# Changing a minibinder against an HxlR-type helix-turn-helix protein

The target is an HTH hxlR-type domain-containing protein.

Target sequence: MKQCQSFQCPVEATLQLIGGKYKTLILWHLIGKTLRFNELSKLITSATPKMLTQQLRELEDNGLINRTVYPVVPPKVEYALTDFGKTIIPILESMCSWGTDYLEKNNNTAPICPSMLNKESI

Starting minibinder: GPDFTNPETPEEAREGIAYRDMEYEEKLREYRRERRRLKREGASEDEIDMAKFYFEKDAENIQAAKEILEKKLKALQ

Structure prediction before any mutation:
């Protein structure tokens, strides 16, 4: 997917890069982690393998994640945030905080975000 | 299994590259067998397409590993 070079609003630029359910969730789970495809698939069970593959390709094409191949047998393929991708972390943390507050105020059982759980569990 | 990550000679790099070609052919044969079985059993187009998807994913990874070894071979020559 080609990156759009013309935006009416800076928020639109952000949405072009990380918009949609699966891209945001992929970036979230890669905070501080290097993961293989199957590990991401287990964390984002609502995405089909084809959808996950396409989303990862788009994130890689836009420079937000690295795909690293090790020529062992069978090949090992890993994904991690780039330095550019890491600059999005504060946005992801704000989304998690807002979503947690929203779920609690609506009398829902809020799922614990993995990063928030790790920080609170220390 | 074999580990071709750090070939020290051109021959070692060539052995790794040849192994990738063999690995690809094995995956292709496995996929062709699975596709024929699925068609004979009347599987849906989605099931057949998923078998193709996983083969293509394996093939892409094998090709990427082969390309890494080809670069290492050039560096050793």
């Amino acid at each position: 997917m080609k990156q759009c070079q013309s935006f009416q609003c800076p928020v639109e630029a952000t949405l072009q890069l990380i918009g949609g359910k699966y891209k945001t969730l992929i970036l979230w789970h890669l905070i501080g982690k290097t993961l293989r495809f199957n590990e991401l698939s287990k964390l984002i069970t609502s995405a089909t393998p084809k959808m996950l593959t396409q989303q990862l390709r788009e994130l890689e094409d836009n420079g937000l994640i690295n795909r690293t191949v090790y020529p062992v047998v069978p090949p090992k393929v890993e994904y991690a945030l780039t330095d550019f991708g890491k600059t999005i972390i504060p946005i992801l943390e704000s989304m998690c905080s807002w979503g947690t507050d929203y779920l609690e105020k609506n009398n829902n059982t809020a799922p614990i975000c993995p990063s928030m759980l790790n920080k609170e569990s220390i | 299994g074999p580990d071709f990550t750090n070939p020290e000679t051109p021959e070692e790099a060539r052995e790794g590259i040849a192994y990738r070609d063999m690995e690809y052919e094995e995956k292709l044969r496995e996929y062709r067998r699975e596709r024929r079985r699925l068609k004979r059993e009347g599987a849906s187009e989605d099931e057949i397409d998923m078998a193709k998807f996983y083969f293509e994913k394996d093939a892409e990874n094998i090709q990427a590993a082969k390309e890494i070894l080809e670069k290492k071979l050039k560096a050793l020559q």

All structures and outcomes here come from computation, and none was measured in an experiment.

## Round 1: P2R+D3R+E23A

In the binder's opening loop, P2 rests against target V73 and D3 grazes target V72. E23, in helix 1, brushes target V73, P74 and P75. True or false: changing all three would cost the binder some predicted binding.

True, and the loss is large. No reliable bound pose emerges, so there are no new contacts to inspect. Two arginines may be a poor match for this nonpolar target loop. The starting design remains the baseline.

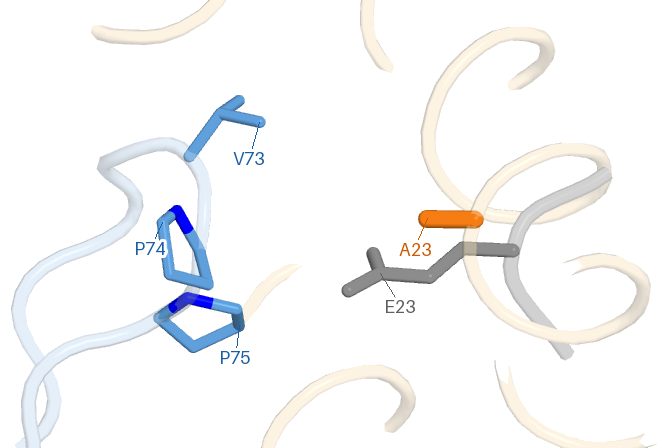
E23A beside target V73, P74 and P75, with the old side chain gray, the new one orange and target residues blue. Throughout, dashed lines are the polar contacts of just the one model drawn; the text follows the consensus of the predictions, so the two can differ.

## Round 2: E23R+D49E+A64F

Binder E23 again changes, along with two helix 2 residues: D49, which forms a salt bridge with target K50, and A64, which sits against target V69. Should we prioritize this variant?

No, predicted binding falls sharply, and the complex cannot be modelled with confidence. Glutamate keeps the charge at 49, so charge there is evidently not enough to protect against the combined changes.

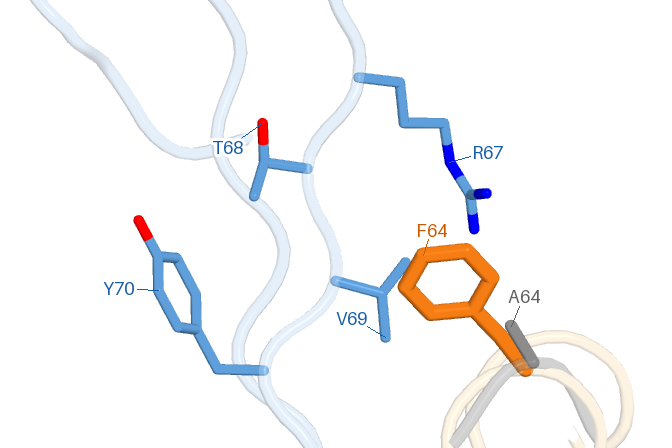
A64F overlaid on the baseline pose, near target R67, T68, V69 and Y70.

## Round 3: T5V+D49L+A64T

Binder T5 lightly touches target P71 and V72, while D49 pairs with target K50 and A64 meets target V69. Does this trio weaken the modelled hold?

Yes, greatly, leaving no dependable pose. Leucine cannot form a salt bridge, and threonine is less comfortable in a helix than alanine. Either could contribute.

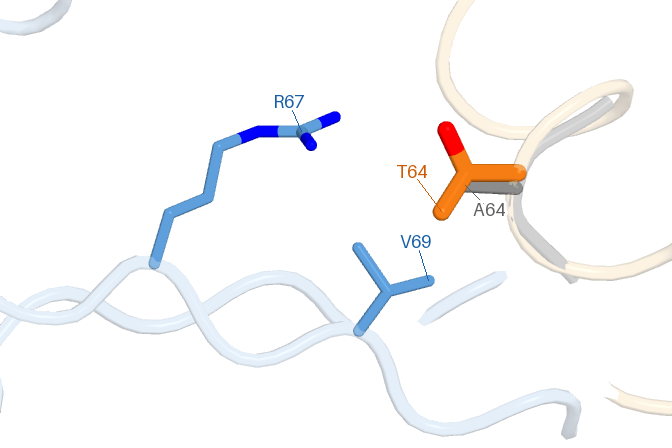
A64T with target R67 and V69.

## Round 4: P2S+F53R+Y54F+A65L

Binder P2 contacts target V73. In helix 2, F53 lies across target P49, K50 and T53, Y54 leans on target P49, and A65 nestles against target P71 and P75. True or false: these changes would reduce predicted binding.

True, by a wide margin, and the binder's placement becomes uncertain. Arginine puts a positive charge near target K50, while leucine may crowd the two prolines.

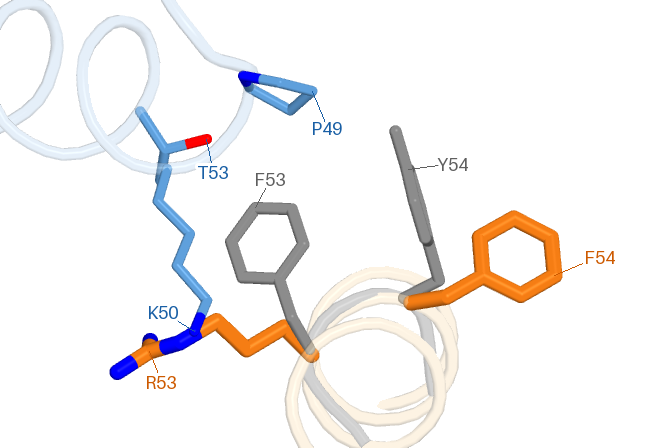
F53R and Y54F overlaid on the baseline pose, with target P49, K50 and T53.

## Round 5: D49A+I62V+A64F

All three positions lie in binder helix 2, where D49 pairs with target K50, I62 touches target P75 and A64 touches target V69. Is this one to put first in line?

No, expected binding drops steeply, with no convincing pose. The variant gives up a charge pair, shortens a packing side chain and introduces a bulky ring, and their effects cannot be separated.

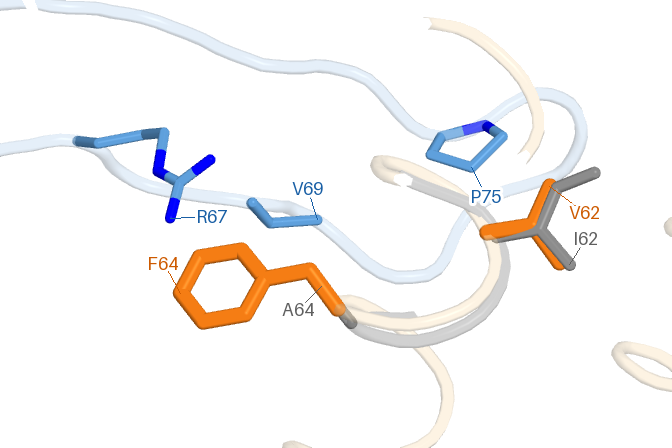
A64F and I62V with target R67, V69 and P75.

## Round 6: Y54F+E60P+A65I

Binder Y54 meets target P49, E60 forms a salt bridge with target R57, and A65 fits against target P71 and P75. Does the predicted grip suffer?

Yes, badly, and no trustworthy complex results. Proline is a natural suspect, since it removes the negative charge and interrupts backbone hydrogen bonding within helix 2.

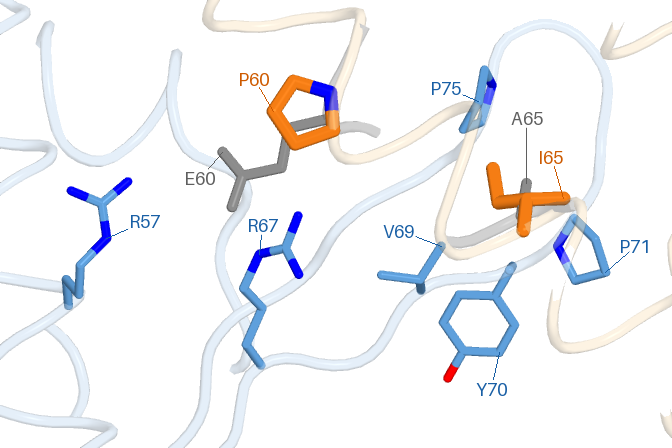
A65I and E60P overlaid on the baseline pose, with target R57, R67, V69, Y70, P71 and P75.

## Round 7: D3A+I62V+A64M

Binder D3 skims target V72, I62 rests on target P75, and A64 on target V69. True or false: this combination would give up some computed binding.

True, with a clear but more moderate loss. M64 reaches target R67 as well as V69, but V62 only grazes target P75 and A3 has no steady contact. Target R67 trades its hydrogen bond with binder N61 for a salt bridge with binder E60. Binder T5 gains target V72, while P2 and L69 lose target V73 and P71. The additions apparently fail to make up for looser packing around the target loop.

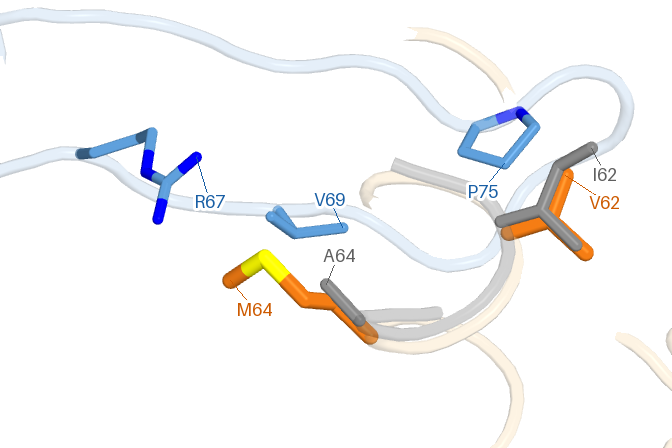
A64M and I62V with target R67, V69 and P75.

## Round 8: Y19W+D49N+L69A

Binder Y19, in helix 1, lies against target V73. D49 pairs with target K50, and L69 covers target P71. Should this variant get priority?

No, predicted binding is much weaker and the pose is unresolved. Asparagine lacks the charge and alanine lacks the reach of the residues they replace. Every variant altering D49 so far has lost its pose, though each carries other changes. The baseline is still the starting design.

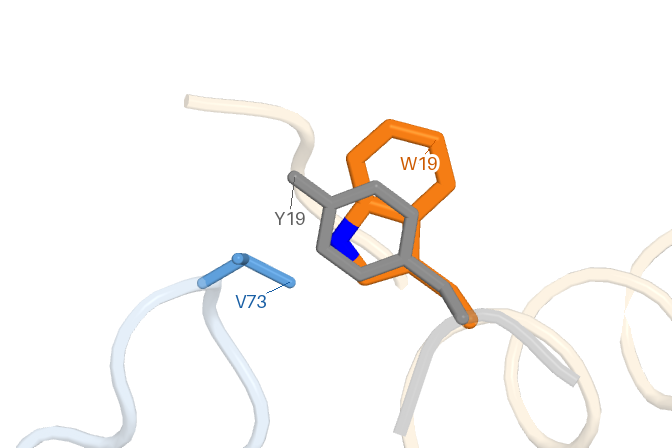
Y19W beside target V73.

## Round 9: Y54W+K57F+K72A

In binder helix 2, Y54 touches target P49, K57 lies against target F37, and K72 has no steady partner. Do these changes loosen the modelled hold?

No, it becomes clearly firmer. W54 spans target F37 and P49, F57 packs against target F37, and A72 stays out of contact. Two aromatic side chains probably cover this hydrophobic patch better than tyrosine and lysine do, although neither change is tested alone. All three carry forward into the new baseline.

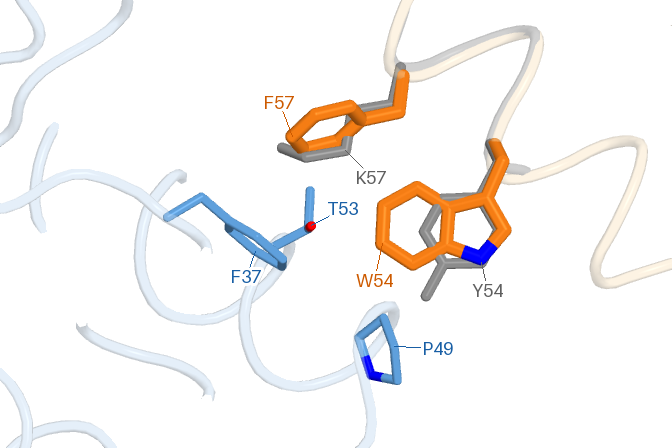
K57F and Y54W with target F37, P49 and T53.

## Round 10: P2L+R20H+K52L+A64D

Binder P2 touches target V73. R20, in helix 1, rests on target P71 and hydrogen-bonds to the backbone of target P71 and V72. K52 has no steady contact, and A64 meets target V69. True or false: replacing these four would cost predicted binding.

False, the predicted gain is large. L2 keeps the packing and adds a backbone-to-backbone hydrogen bond with target V73, plausibly because leucine has the amide hydrogen that proline lacks. H20 retains the bond to target V72 and packs against target P71, V73 and P75. D64 stays on target V69 and adds a salt bridge with target R67, a partner that the neutral replacements at 64 could not match in charge. L52 makes no steady contact.

Binder E23 also settles onto target V73 and P74, while Y19 leaves V73. The credit belongs to the set, and all four changes join the baseline.

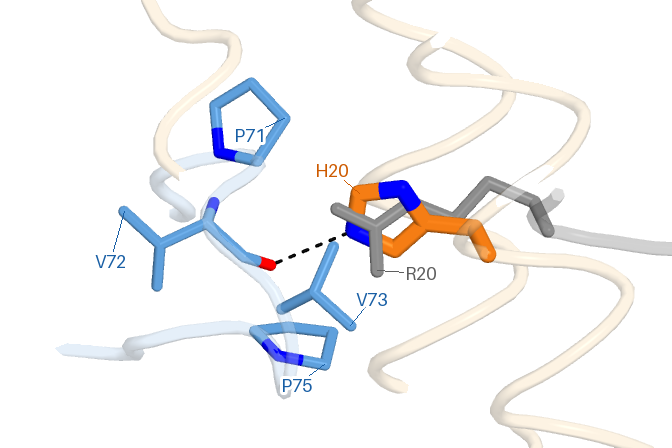
R20H with target P71, V72, V73 and P75.

## Round 11: H20F+E23M+M50W+F53L

Binder H20 and E23 sit against the target's P71–P75 loop, with H20 bonded to the V72 backbone. Binder M50 now has no steady contact, and F53 covers target P49, K50 and T53. Is this variant worth prioritizing?

No, computed binding falls a long way. F20 and M23 pack broadly on the loop and W50 reaches target T48 and P49, but phenylalanine cannot make the hydrogen bond. L53 keeps only target K50. Binder W54 loses target F37, N61 its bond to target R67, and I68 its contact with target V69. Extra hydrophobic surface seems a poor substitute for those interactions.

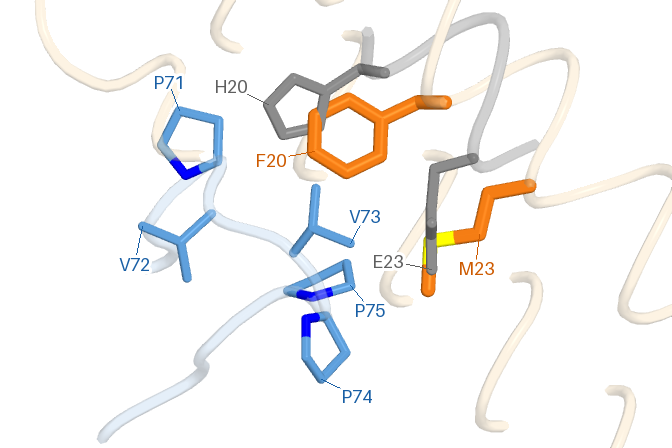
H20F and E23M with target P71, V72, V73, P74 and P75.

## Round 12: L2M+H20F+I62V+A65V

Binder L2 and H20 hydrogen-bond to the target loop's backbone, I62 touches target P75, and A65 meets target P71 and P75. Is the predicted hold reduced?

Yes, heavily. M2 preserves the contacts of L2, but F20 again lacks the hydrogen bond and V62 scarcely reaches target P75. V65 adds target V69, while binder E23 loses its loop packing and I68 loses target P71. The larger residue at 65 may displace its neighbors.

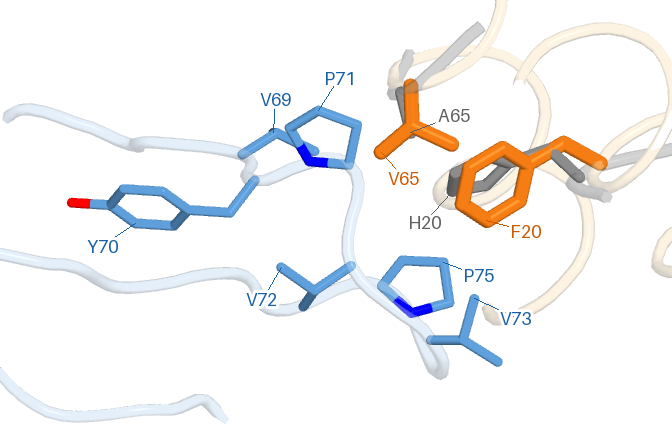
H20F and A65V with target V69, Y70, P71, V72, V73 and P75.

## Round 13: F4L+T5M+Y19F+N61L

Binder F4 packs on target V73 and shares a backbone hydrogen bond with target P71. T5 and Y19 only brush the same loop. N61 hydrogen-bonds to target R67 and touches target P75 and V77. True or false: this set would lower expected binding.

True, and substantially. M5 gains packing on target Y70, P71 and V72, and F19 on target V73, but L4 barely reaches the loop. L61 adds target V69 while giving up the bond to R67, and binder H20 shifts its bond from target V72 to P71. Losing the F4 anchor and the polar contact at 61 likely outweighs the added packing.

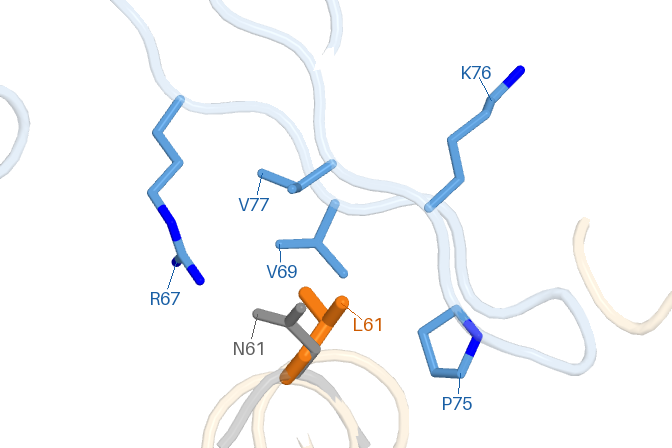
N61L with target R67, V69, P75, K76 and V77.

## Round 14: F53S+E60Y+N61S+I62V

Along binder helix 2, F53 covers target P49, K50 and T53, E60 pairs with target R57, N61 bonds to target R67, and I62 touches target P75. Should we move this one up the queue?

No, predicted binding is far lower. S53 hydrogen-bonds to the target K50 backbone but covers less surface. Y60 and S61 lose the polar links to both target arginines, though V62 keeps target P75. Binder W54 also leaves target F37 and P49, suggesting that F53 may help seat it.

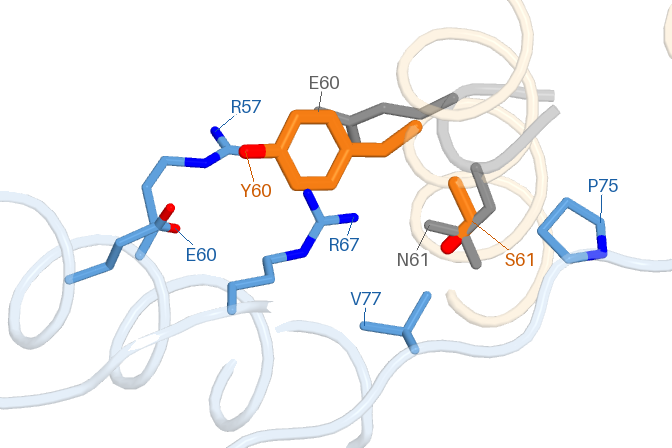
N61S and E60Y with target R57, E60, R67, P75 and V77.

## Round 15: T5V+F53I+A65E

Binder T5 skims target Y70, P71 and V72. F53 rests on target P49, K50 and T53, and A65 on target P71 and P75. Does the computed grip weaken?

Yes, severely, with no credible pose. Isoleucine lacks the flat face of phenylalanine, and glutamate brings bulk and charge to a nonpolar spot that seems to suit a small residue.

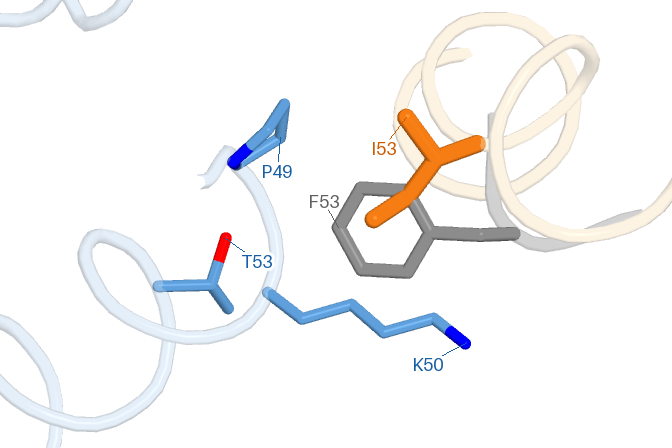
F53I overlaid on the baseline pose, with target P49, K50 and T53.

## Round 16: D3E+E23L+E60D

Binder D3 now packs against target V72, E23 against target V73 and P74, and E60 pairs with target R57. True or false: these swaps would sacrifice predicted binding.

True, a great deal of it. E3 keeps its contact, L23 retains only target V73, and D60 has no steady partner, probably because it is too short to reach target R57. Binder F4 and H20 both lose target V73, and H20 also loses its hydrogen bond.

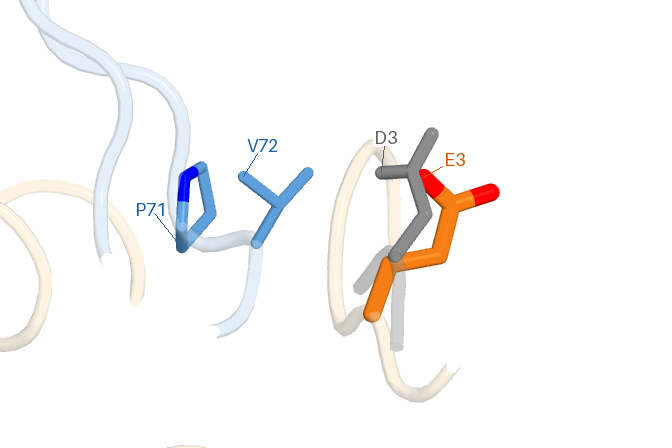
D3E with target P71 and V72.

## What this target wants from a binder

The best design is the round 10 baseline, carrying P2L+R20H+K52L+Y54W+K57F+A64D+K72A. Its interface is modelled confidently, and its predicted binding is far better than at the start.

Final minibinder: GLDFTNPETPEEAREGIAYHDMEYEEKLREYRRERRRLKREGASEDEIDMALFWFEFDAENIQDAKEILEKALKALQ

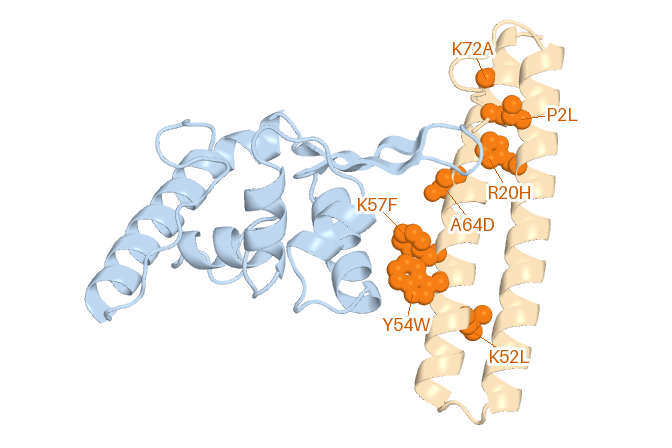
The whole final complex, with the target pale blue, the binder pale orange and side chains that differ from the start as orange spheres.

Because changes always come in groups, the preferences at single positions are inferences. Around the target's P71–P75 loop, the predictions favor close packing combined with backbone hydrogen bonds. Binder L2 and F4 supply both, as does H20 with its polar ring. E23, I62, a small A65, I68 and L69 complete the fit.

Over target F37, P49, K50 and T53, the predictions favor aromatic side chains: binder F53, W54 and F57. The target's arginines call for polar partners, with binder E60 reaching R57, and N61 and D64 engaging R67.

The predictions argue against enlarging binder A65, replacing F53 with a nonaromatic residue, shortening I62 or E60, or putting proline in the middle of helix 2. They also discourage trading the hydrogen bonds of H20 and N61 for more hydrophobic contact.